# An antibody Fv against a helix-turn-helix protein

The binder covers a mostly helical surface on a helix-turn-helix protein from Chitinophagaceae, where acidic and basic side chains lie among nonpolar patches. The effects on binding described here may be plausible, but they and the structures are computed, not measured.

Target: MNALQEEEILKEFGKKLQKLRKAKKLSIRNFAYAAELSVSYVQKLEAGLSNPSYTTLLKIIDTLSVDLNHFASEF

Starting Fv: VH: EVKLLESGGGLVKPGGSLKLSCTASGILIIVRSISWVRQIPEKRLEWVASISADGTTIYPDSVAGRFTISRDNVRNILYLQMSSLRSEDTALYYCARLKVPGYWGQGTLVTVSS VL: DIVMTQAAFSNPVTLGTSASISCRSTKSLVYSDGKTYLYWYLQKPGQSPQLLIYQVSEQNSGVPNRFSSSGSGTDFTLRISRVEAEDVGVYYCAQELGIRSTFGGGTKLEIK

This is the structural model for those sequences.
């Protein structure tokens, strides 16, 4: 996978994360608090600037009450 | 589906010990903080222990030194070891992930009576 | 620590009318980030508590819009418009300020 393909995947992840978070009526700060992630890290994830680890994904889906398939498909 | 199921409650004499278990499915206990909350028979809720993802534990003064929260991350089980039990510890004990969206078990009853 | 105070019973209400439940804390729940970490839980008869409202006024997923909450500092109010039979239960306010959580004594919603 080249760097351009990875950037596109991470941008798409960030858009889906933001859409899900907003659907749950969570501000970035409230989501970060609930997910036990830093605010700056959530900002980077939503901007497509960070590749989340598997354990980060587990925190996210636990907080949003969804499964990983929500990030593999459209809402 | 997220399920939290507590077990290990029962009748115990003052000064005794009991270990509660909470089996989780649909979530991993290790990834976010998880807590024990008890409900006193007059329906008052009281937080009694939390363990964070990094393993940090915290307790209110009412149970500090007597209760120990722990987990088995492989089996996905949360524990509460209770010792030096008092009649005031009589309650329904819930396993709960208190932060949004909020997951609660059904509770296990602990009765401390002479 | 912070003590959360609620009346044990609400005024009885007629189905379809509004109900209000008050909660008072011994200390301000406004933190240095300007946010207020006040939560509302409902325990229906025979059920476990469920989270209704977080951070004073934000509805948890799946909570009907007829539940709303407001307040500042130390005084908070949960309002239920158009009360339904399924709303019967005990309502708890709680503060969850990171490390330690405390709950109010609970207010039982009564229907006339």
């Amino acid at each position: 996978m080249n760097a351009l393909q990875e950037e596109e995947i991470l941008k798409e992840f960030g858009k889906k994360l933001q859409k899900l978070r907003k659907a749950k009526k969570l501000s970035i700060r409230n989501f970060a608090y609930a997910a036990e992630l830093s605010v700056s890290y959530v900002q980077k994830l939503e901007a497509g600037l960070s590749n989340p680890s598997y354990t980060t994904l587990l925190k996210i889906i636990d907080t949003l009450s969804v499964d990983l398939n929500h990030f593999a498909s459209e809402f | 589906e997220v399920k939290l199921l507590e077990s290990g409650g029962g009748l115990v004499k003052p000064g005794g010990s009991l270990k509660l278990s909470c089996t989780a499915s649909g979530i991993l206990i290790i990834v976010r903080s998880i807590s024990w909350v008890r409900q006193i028979p007059e329906k008052r809720l009281e937080w009694v222990a939390s363990i964070s993802a990094d393993g940090t534990t915290i307790y209110p003064d009412s149970v500090a030194g007597r209760f120990t929260i722990s987990r088995d991350n492989v089996r996905n089980i949360l524990y509460l070891q209770m010792s030096s039990l008092r009649s005031e510890d009589t309650a329904l004990y819930y396993c709960a992930r208190l932060k949004v969206p909020g997951y609660w078990g059904q509770g296990t009853l602990v009765t401390v009576s002479s | 620590d912070i003590v959360m105070t609620q009346a044990a019973f609400s005024n009885p209400v007629t189905l379809g009318t509004s109900a209000s439940i008050s909660c008072r804390s011994t200390k301000s729940l406004v933190y240095s980030d300007g946010k207020t970490y006040l939560y509302w839980y409902l325990q229906k008869p025979g059920q476990s508590p469920q989270l209704l409202i977080y951070q004073v006024s934000e509805q948890n997923s799946g909570v009907p819009n007829r539940f709303s909450s407001s307040g500042s500092g130390t005084d908070f109010t949960l309002r239920i418009s158009r009360v339904e039979a399924e709303d019967v239960g005990v309502y708890y306010c709680a503060q969850e300020l990171g490390i330690r959580s405390t709950f109010g004594g609970g207010t039982k919603l009564e229907i006339k």

H: and L: mark the binder's heavy and light chains, and target residues have no prefix. Numbering is sequential along each chain.

Initially, H:Arg32 and H:Arg97 form salt bridges with Asp62, and H:Lys99 pairs with Glu36. H:Leu28 and H:Val31 cover Leu58, while the light chain meets Arg29 and Asn30. Each candidate is built on, and compared with, the best design so far, called the baseline.

## Candidate 1

Swapping H:Arg32 to Asn and L:Gln59 to Arg is expected to reduce affinity. H:Arg32 reaches both Glu36 and Asp62, whereas L:Gln59 only grazes Lys25. Losing the arginine's reach and charge may be the cost, but the new complex cannot be modelled reliably.

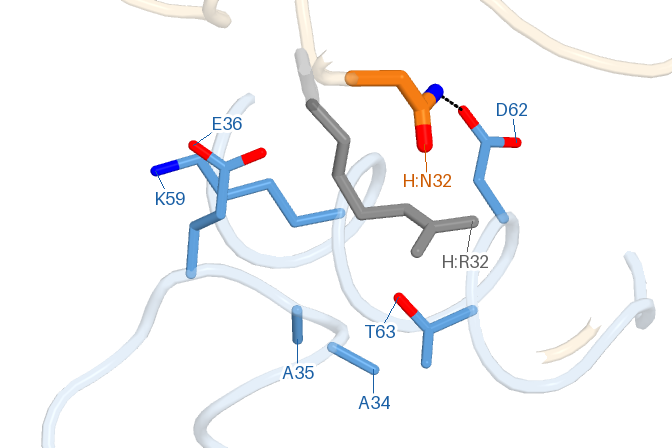
H:Arg32 to Asn is shown near Glu36 and Asp62, with the old side chain gray, the new one orange and target residues blue. Only one of the repeated predictions is pictured each time, with dashes for its possible hydrogen bonds; a bond that most other predictions lack is treated as absent in the text.

## Candidate 2

Together, H:Val31 to Pro, H:Ala53 to Tyr, H:Arg97 to Ser and L:Gly98 to Arg are expected to reduce affinity. No dependable structure emerges. Serine cannot keep the salt bridge to Asp62, and proline might distort the loop over Leu58.

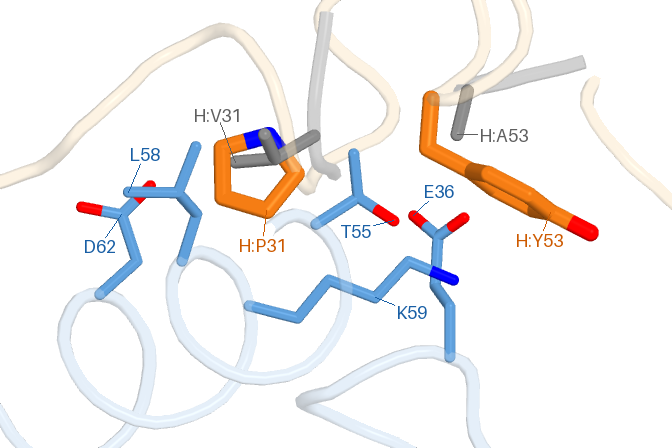
H:Val31 to Pro and H:Ala53 to Tyr appear with Glu36, Leu58 and Asp62.

## Candidate 3

H:Val31 to Ile with H:Val100 to Pro is expected to enhance affinity. The larger isoleucine keeps Leu58 and trades Asp62 for Thr55 and Lys59. Proline rests against Tyr33 and Ala34, where valine hardly reaches the target. Better packing at either site could explain the gain, and both swaps enter the baseline.

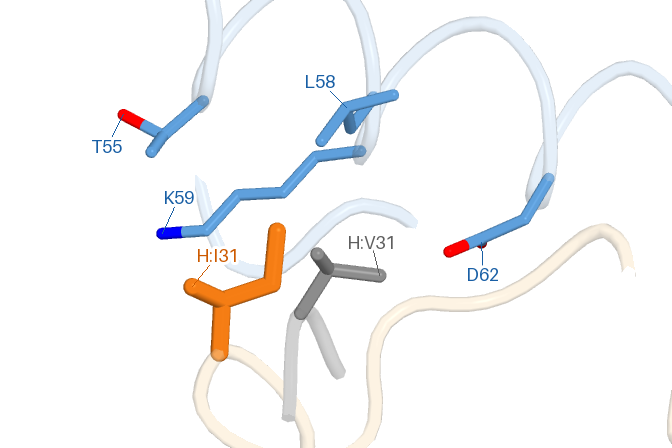
H:Val31 to Ile is shown beside Thr55, Leu58 and Lys59.

## Candidate 4

On its own, H:Arg32 to Pro is expected to reduce affinity sharply. In the baseline, this CDR-H1 arginine forms salt bridges with Glu36 and Asp62 and a hydrogen bond with Thr63. Proline can supply none of these and restricts the backbone, a likely explanation, although its placement is uncertain.

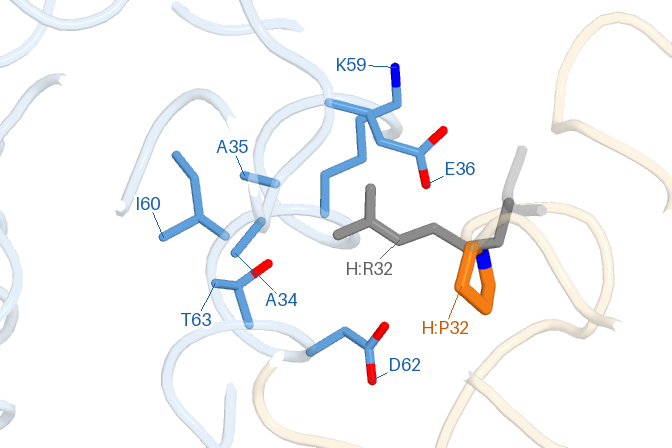
H:Arg32 to Pro appears with Glu36, Asp62 and Thr63.

## Candidate 5

Changing H:Arg32 to Val and H:Tyr103 to Asn is expected to reduce affinity greatly. The swaps remove both the arginine's charge and the tyrosine that hydrogen-bonds to Ser65 and the Asp62 backbone. What the replacements touch is unresolved.

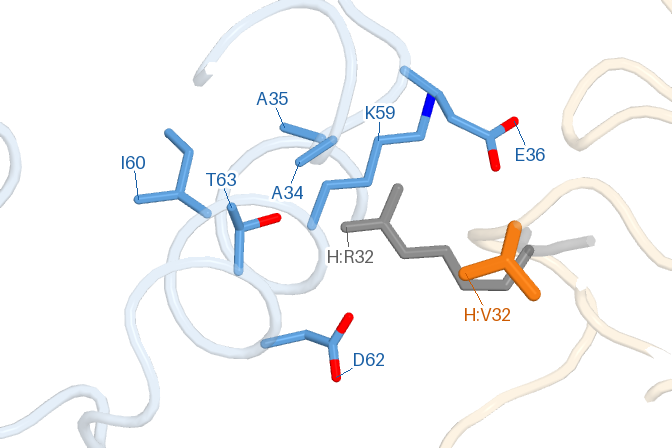
H:Arg32 to Val is drawn near Glu36, Lys59 and Asp62.

## Candidate 6

H:Arg32 to Phe, paired with L:Tyr39 to Leu, is expected to reduce affinity. The binding geometry is unclear, but lost polar contacts are a reasonable cause: phenylalanine cannot form salt bridges, and leucine lacks the hydroxyl for a hydrogen bond to Tyr33.

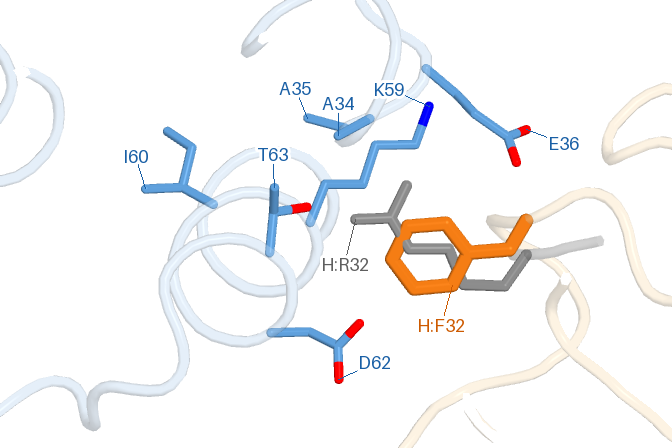
Glu36, Lys59 and Asp62 are shown around H:Arg32 to Phe.

## Candidate 7

The combination of H:Leu28 to Ile, H:Arg32 to Asn, L:Lys35 to Ile and L:Val56 to Ala is expected to reduce affinity substantially. It removes the H:Arg32 salt bridges and alters side chains touching Leu58 and Arg29. Without a trustworthy structure, the size of the loss remains unexplained.

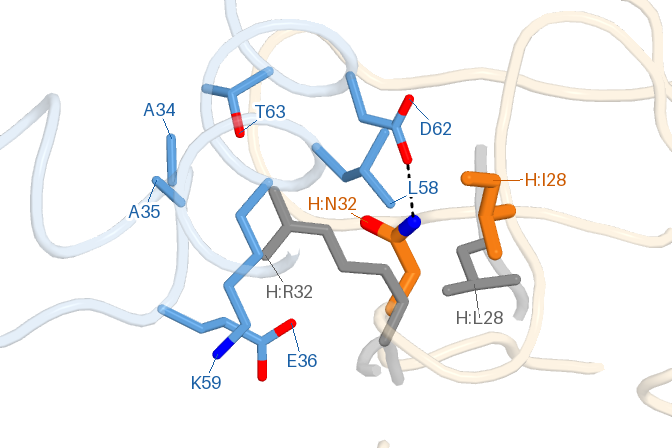
H:Arg32 to Asn and H:Leu28 to Ile appear with Glu36, Leu58 and Asp62.

## Candidate 8

The single swap L:Lys35 to Arg is expected to enhance affinity. Both side chains lie against Arg29 despite sharing its charge. Arginine adds a hydrogen bond to the Arg29 backbone and contact with Tyr33, suggesting that its broad guanidinium group suits this CDR-L1 site. It joins the baseline.

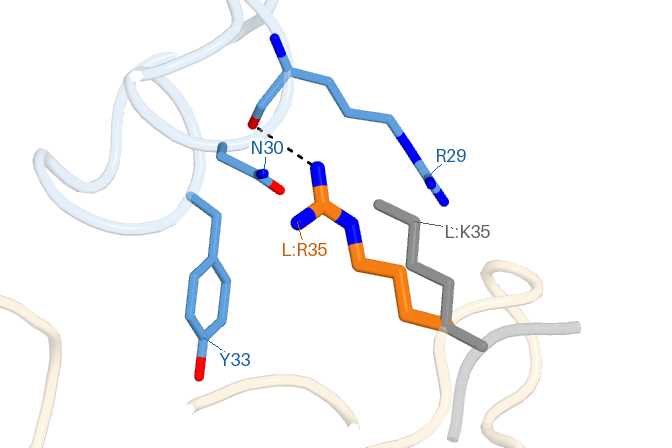
L:Lys35 to Arg is shown with Arg29, Asn30 and Tyr33.

## Candidate 9

Here H:Ile27 to Ser, L:Arg35 to Asp, L:Tyr37 to Leu and L:Glu96 to Val are expected to reduce affinity. Aspartate gains a salt bridge to Arg29 but loses the backbone hydrogen bond and Tyr33 contact. H:Ser27 and L:Val96 add hydrogen bonds to Asp62 and Tyr33, respectively. The new polar contacts apparently fail to repay the losses.

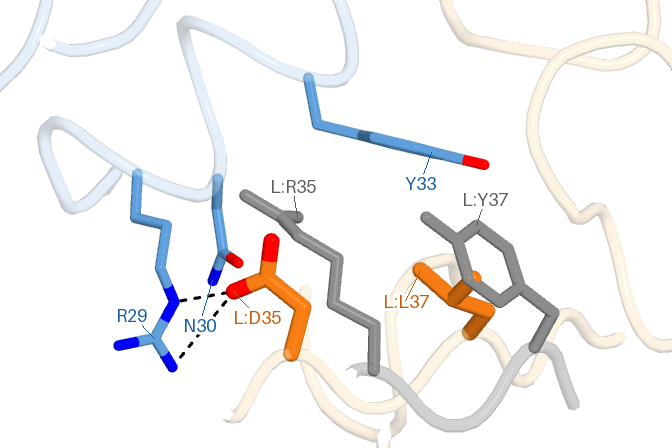
L:Arg35 to Asp and L:Tyr37 to Leu are drawn beside Arg29 and Tyr33.

## Candidate 10

Swapping H:Ile27 to Asn and H:Arg32 to Asn is expected to reduce affinity. H:Asn32 hydrogen-bonds to Asp62, Thr63 and the Lys59 backbone, but has no salt bridges. Packing also thins, which may add to the cost: H:Asn27 loses touch with Asp62, and H:Leu28 leaves Leu58.

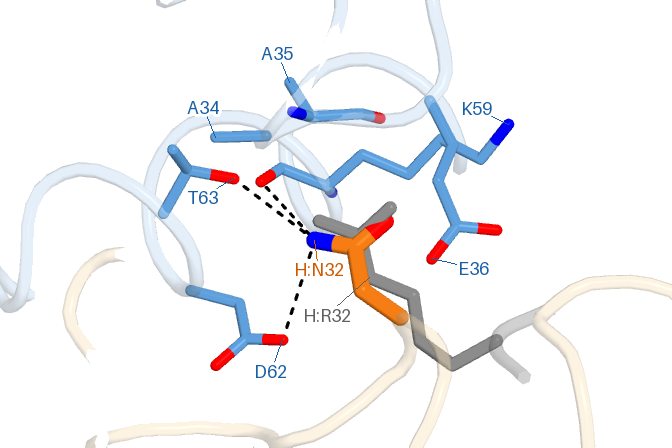
H:Arg32 to Asn appears beside Lys59, Asp62 and Thr63.

## Candidate 11

H:Leu28 to Tyr, H:Arg97 to Gly, L:Arg35 to Glu and L:Ser61 to Gly are expected to reduce affinity markedly. H:Gly97 gives up a salt bridge to Glu36 and a hydrogen bond to the Ala34 backbone. L:Glu35 pairs with Arg29 but loses Tyr33, while H:Tyr28 still covers Leu58. Losing either arginine could contribute.

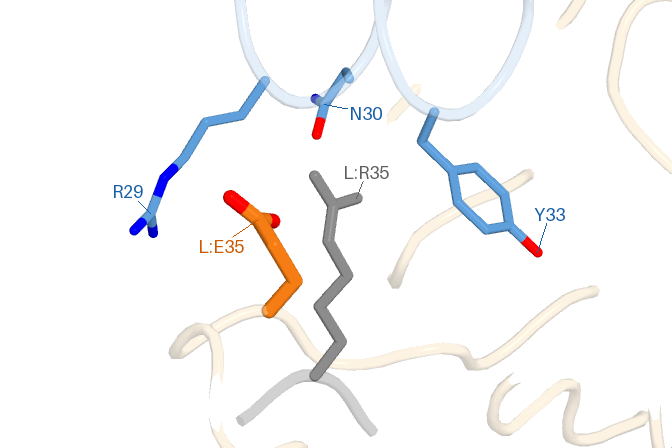
Arg29, Asn30 and Tyr33 are shown with L:Arg35 to Glu.

## Candidate 12

Combining H:Gly26 to Lys, H:Ser33 to His, H:Pro101 to Asn and H:Tyr103 to Trp is expected to reduce affinity severely. Neither new CDR-H3 residue holds a steady contact, so the proline's packing against Thr63 and the tyrosine's bonds to Asp62 and Ser65 disappear. These losses probably matter, though H:His33 still reaches Glu36 through its backbone.

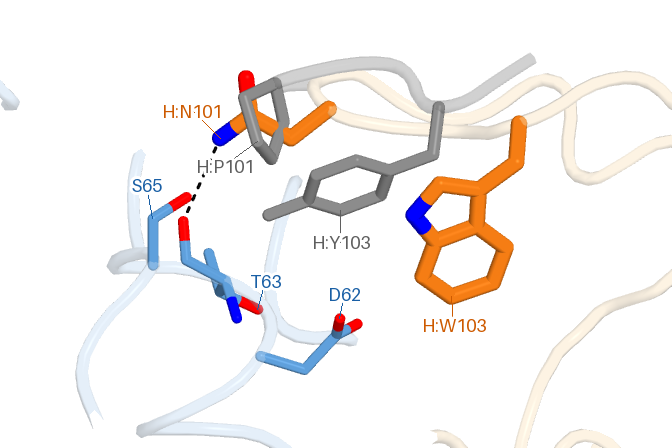
H:Pro101 to Asn and H:Tyr103 to Trp appear with Asp62, Thr63 and Ser65.

## Candidate 13

Together, H:Ile27 to Asn, H:Leu28 to Ala, H:Arg32 to Asn and H:Lys99 to Arg are expected to enhance affinity. H:Arg99 keeps lysine's contact with Glu36, lies against Tyr33 and bonds to that tyrosine's backbone. H:Ile29 takes over Leu58, while Asp62 receives a hydrogen bond from H:Asn32 and a salt bridge from H:Arg97.

Candidate 10 puts the same asparagines on the same baseline, so the reversal points to H:Ala28, H:Arg99 or both. All four swaps carry forward.

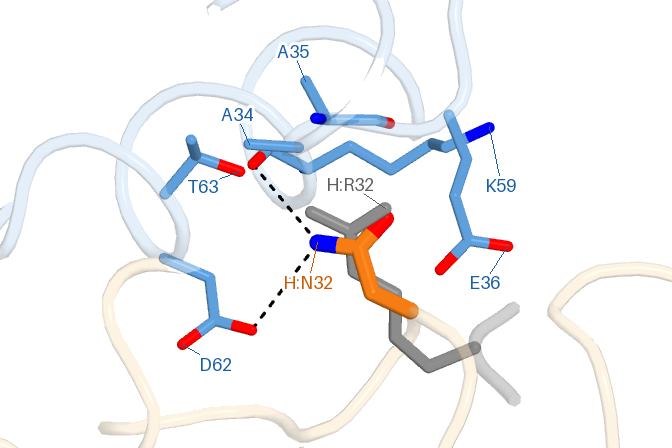
H:Arg32 to Asn is drawn with Glu36, Lys59 and Asp62.

## Candidate 14

H:Asn32 to Glu, H:Pro101 to Trp, H:Tyr103 to Asn and L:Asp33 to Glu are expected to reduce affinity strongly. The Fv cannot be placed with confidence. Glutamate may repel Asp62 where H:Asn32 bonds to it, and tryptophan may crowd Thr63.

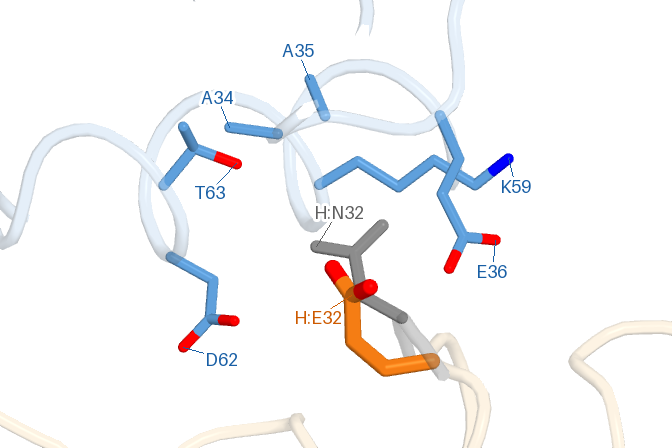
H:Asn32 to Glu is shown near Glu36, Lys59 and Asp62.

## Candidate 15

Changing H:Ile30 to Phe, H:Ala53 to Thr, H:Tyr103 to Arg and L:Gly98 to Glu is expected to enhance affinity. Like the tyrosine, H:Arg103 touches Asp62, but it adds a salt bridge there and a hydrogen bond to Ser65. H:Thr53 bonds to Lys59, and H:Asn27 now reaches Val66 and Asp67. These contacts plausibly explain the gain, since H:Phe30 and L:Glu98 make no lasting ones. The baseline takes all four swaps.

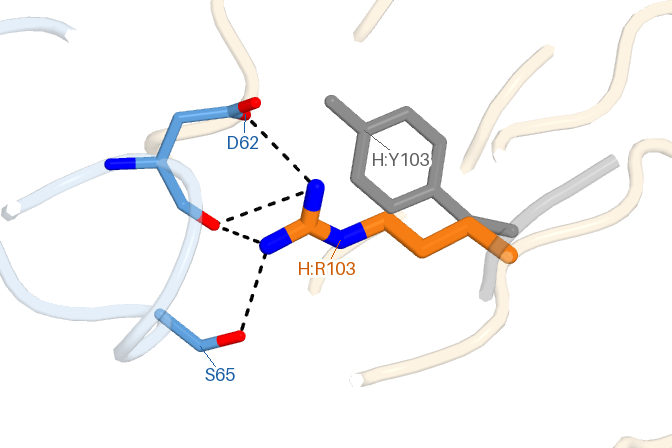
H:Tyr103 to Arg appears beside Asp62 and Ser65.

## Candidate 16

H:Ile29 to Arg, H:Thr53 to Leu, L:Gly34 to Ser and L:Tyr54 to Lys are expected to reduce affinity greatly. H:Ile29 nestles against Leu58, Ile61 and Asp62, and L:Tyr54 against Asn30 and Tyr33. Charged replacements may pack poorly, and leucine cannot keep threonine's bond to Lys59, but no reliable structure confirms this.

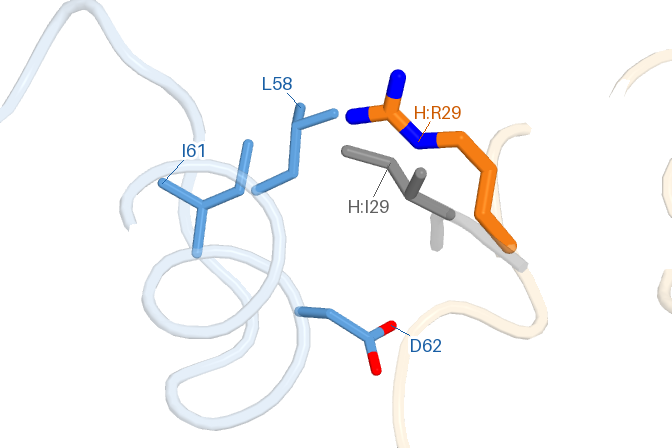
H:Ile29 to Arg is drawn with Leu58, Ile61 and Asp62.

## What the predictions favor

Candidate 15 is the best design overall, and its accumulated swaps are expected to enhance affinity greatly over the start.

Final Fv: VH: EVKLLESGGGLVKPGGSLKLSCTASGNAIFINSISWVRQIPEKRLEWVASISTDGTTIYPDSVAGRFTISRDNVRNILYLQMSSLRSEDTALYYCARLRPPGRWGQGTLVTVSS VL: DIVMTQAAFSNPVTLGTSASISCRSTKSLVYSDGRTYLYWYLQKPGQSPQLLIYQVSEQNSGVPNRFSSSGSGTDFTLRISRVEAEDVGVYYCAQELEIRSTFGGGTKLEIK

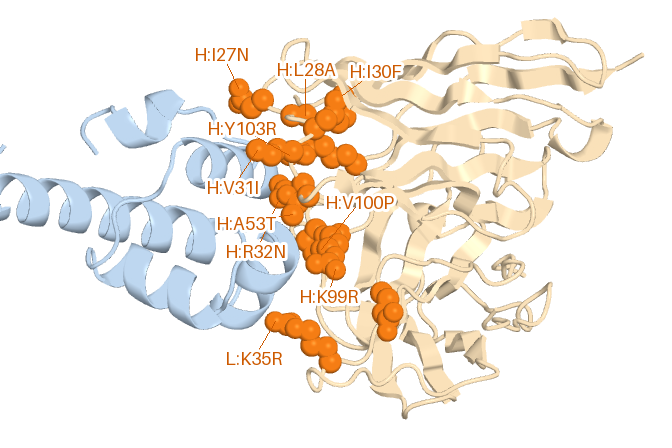
The final complex shows the target in pale blue, the binder in pale orange and side chains changed from the start as orange spheres.

Around Asp62, Thr63 and Ser65, the predictions favor positive hydrogen-bond donors, H:Arg97 and H:Arg103, alongside compact H:Pro101. Small polar residues serve Glu36 (H:Ser33) and Lys59 (H:Thr53). Position H:32 suits a donor, either arginine or, with the accompanying swaps of candidate 13, asparagine.

The Leu58 patch suits branched nonpolar side chains, H:Ile29 and H:Ile31. Tyr33 is best surrounded by H:Pro100, light-chain tyrosines, and arginines at H:99 and L:35 that both pack and bond to the target backbone.

The predictions disfavor proline at H:32. Combined swaps also argue, less directly, against other nonpolar or acidic residues there, stripping the contacts of H:97, H:101 or H:103, and placing charge at H:29. An acid at L:35 appears only in disfavored candidates, even though it pairs with Arg29.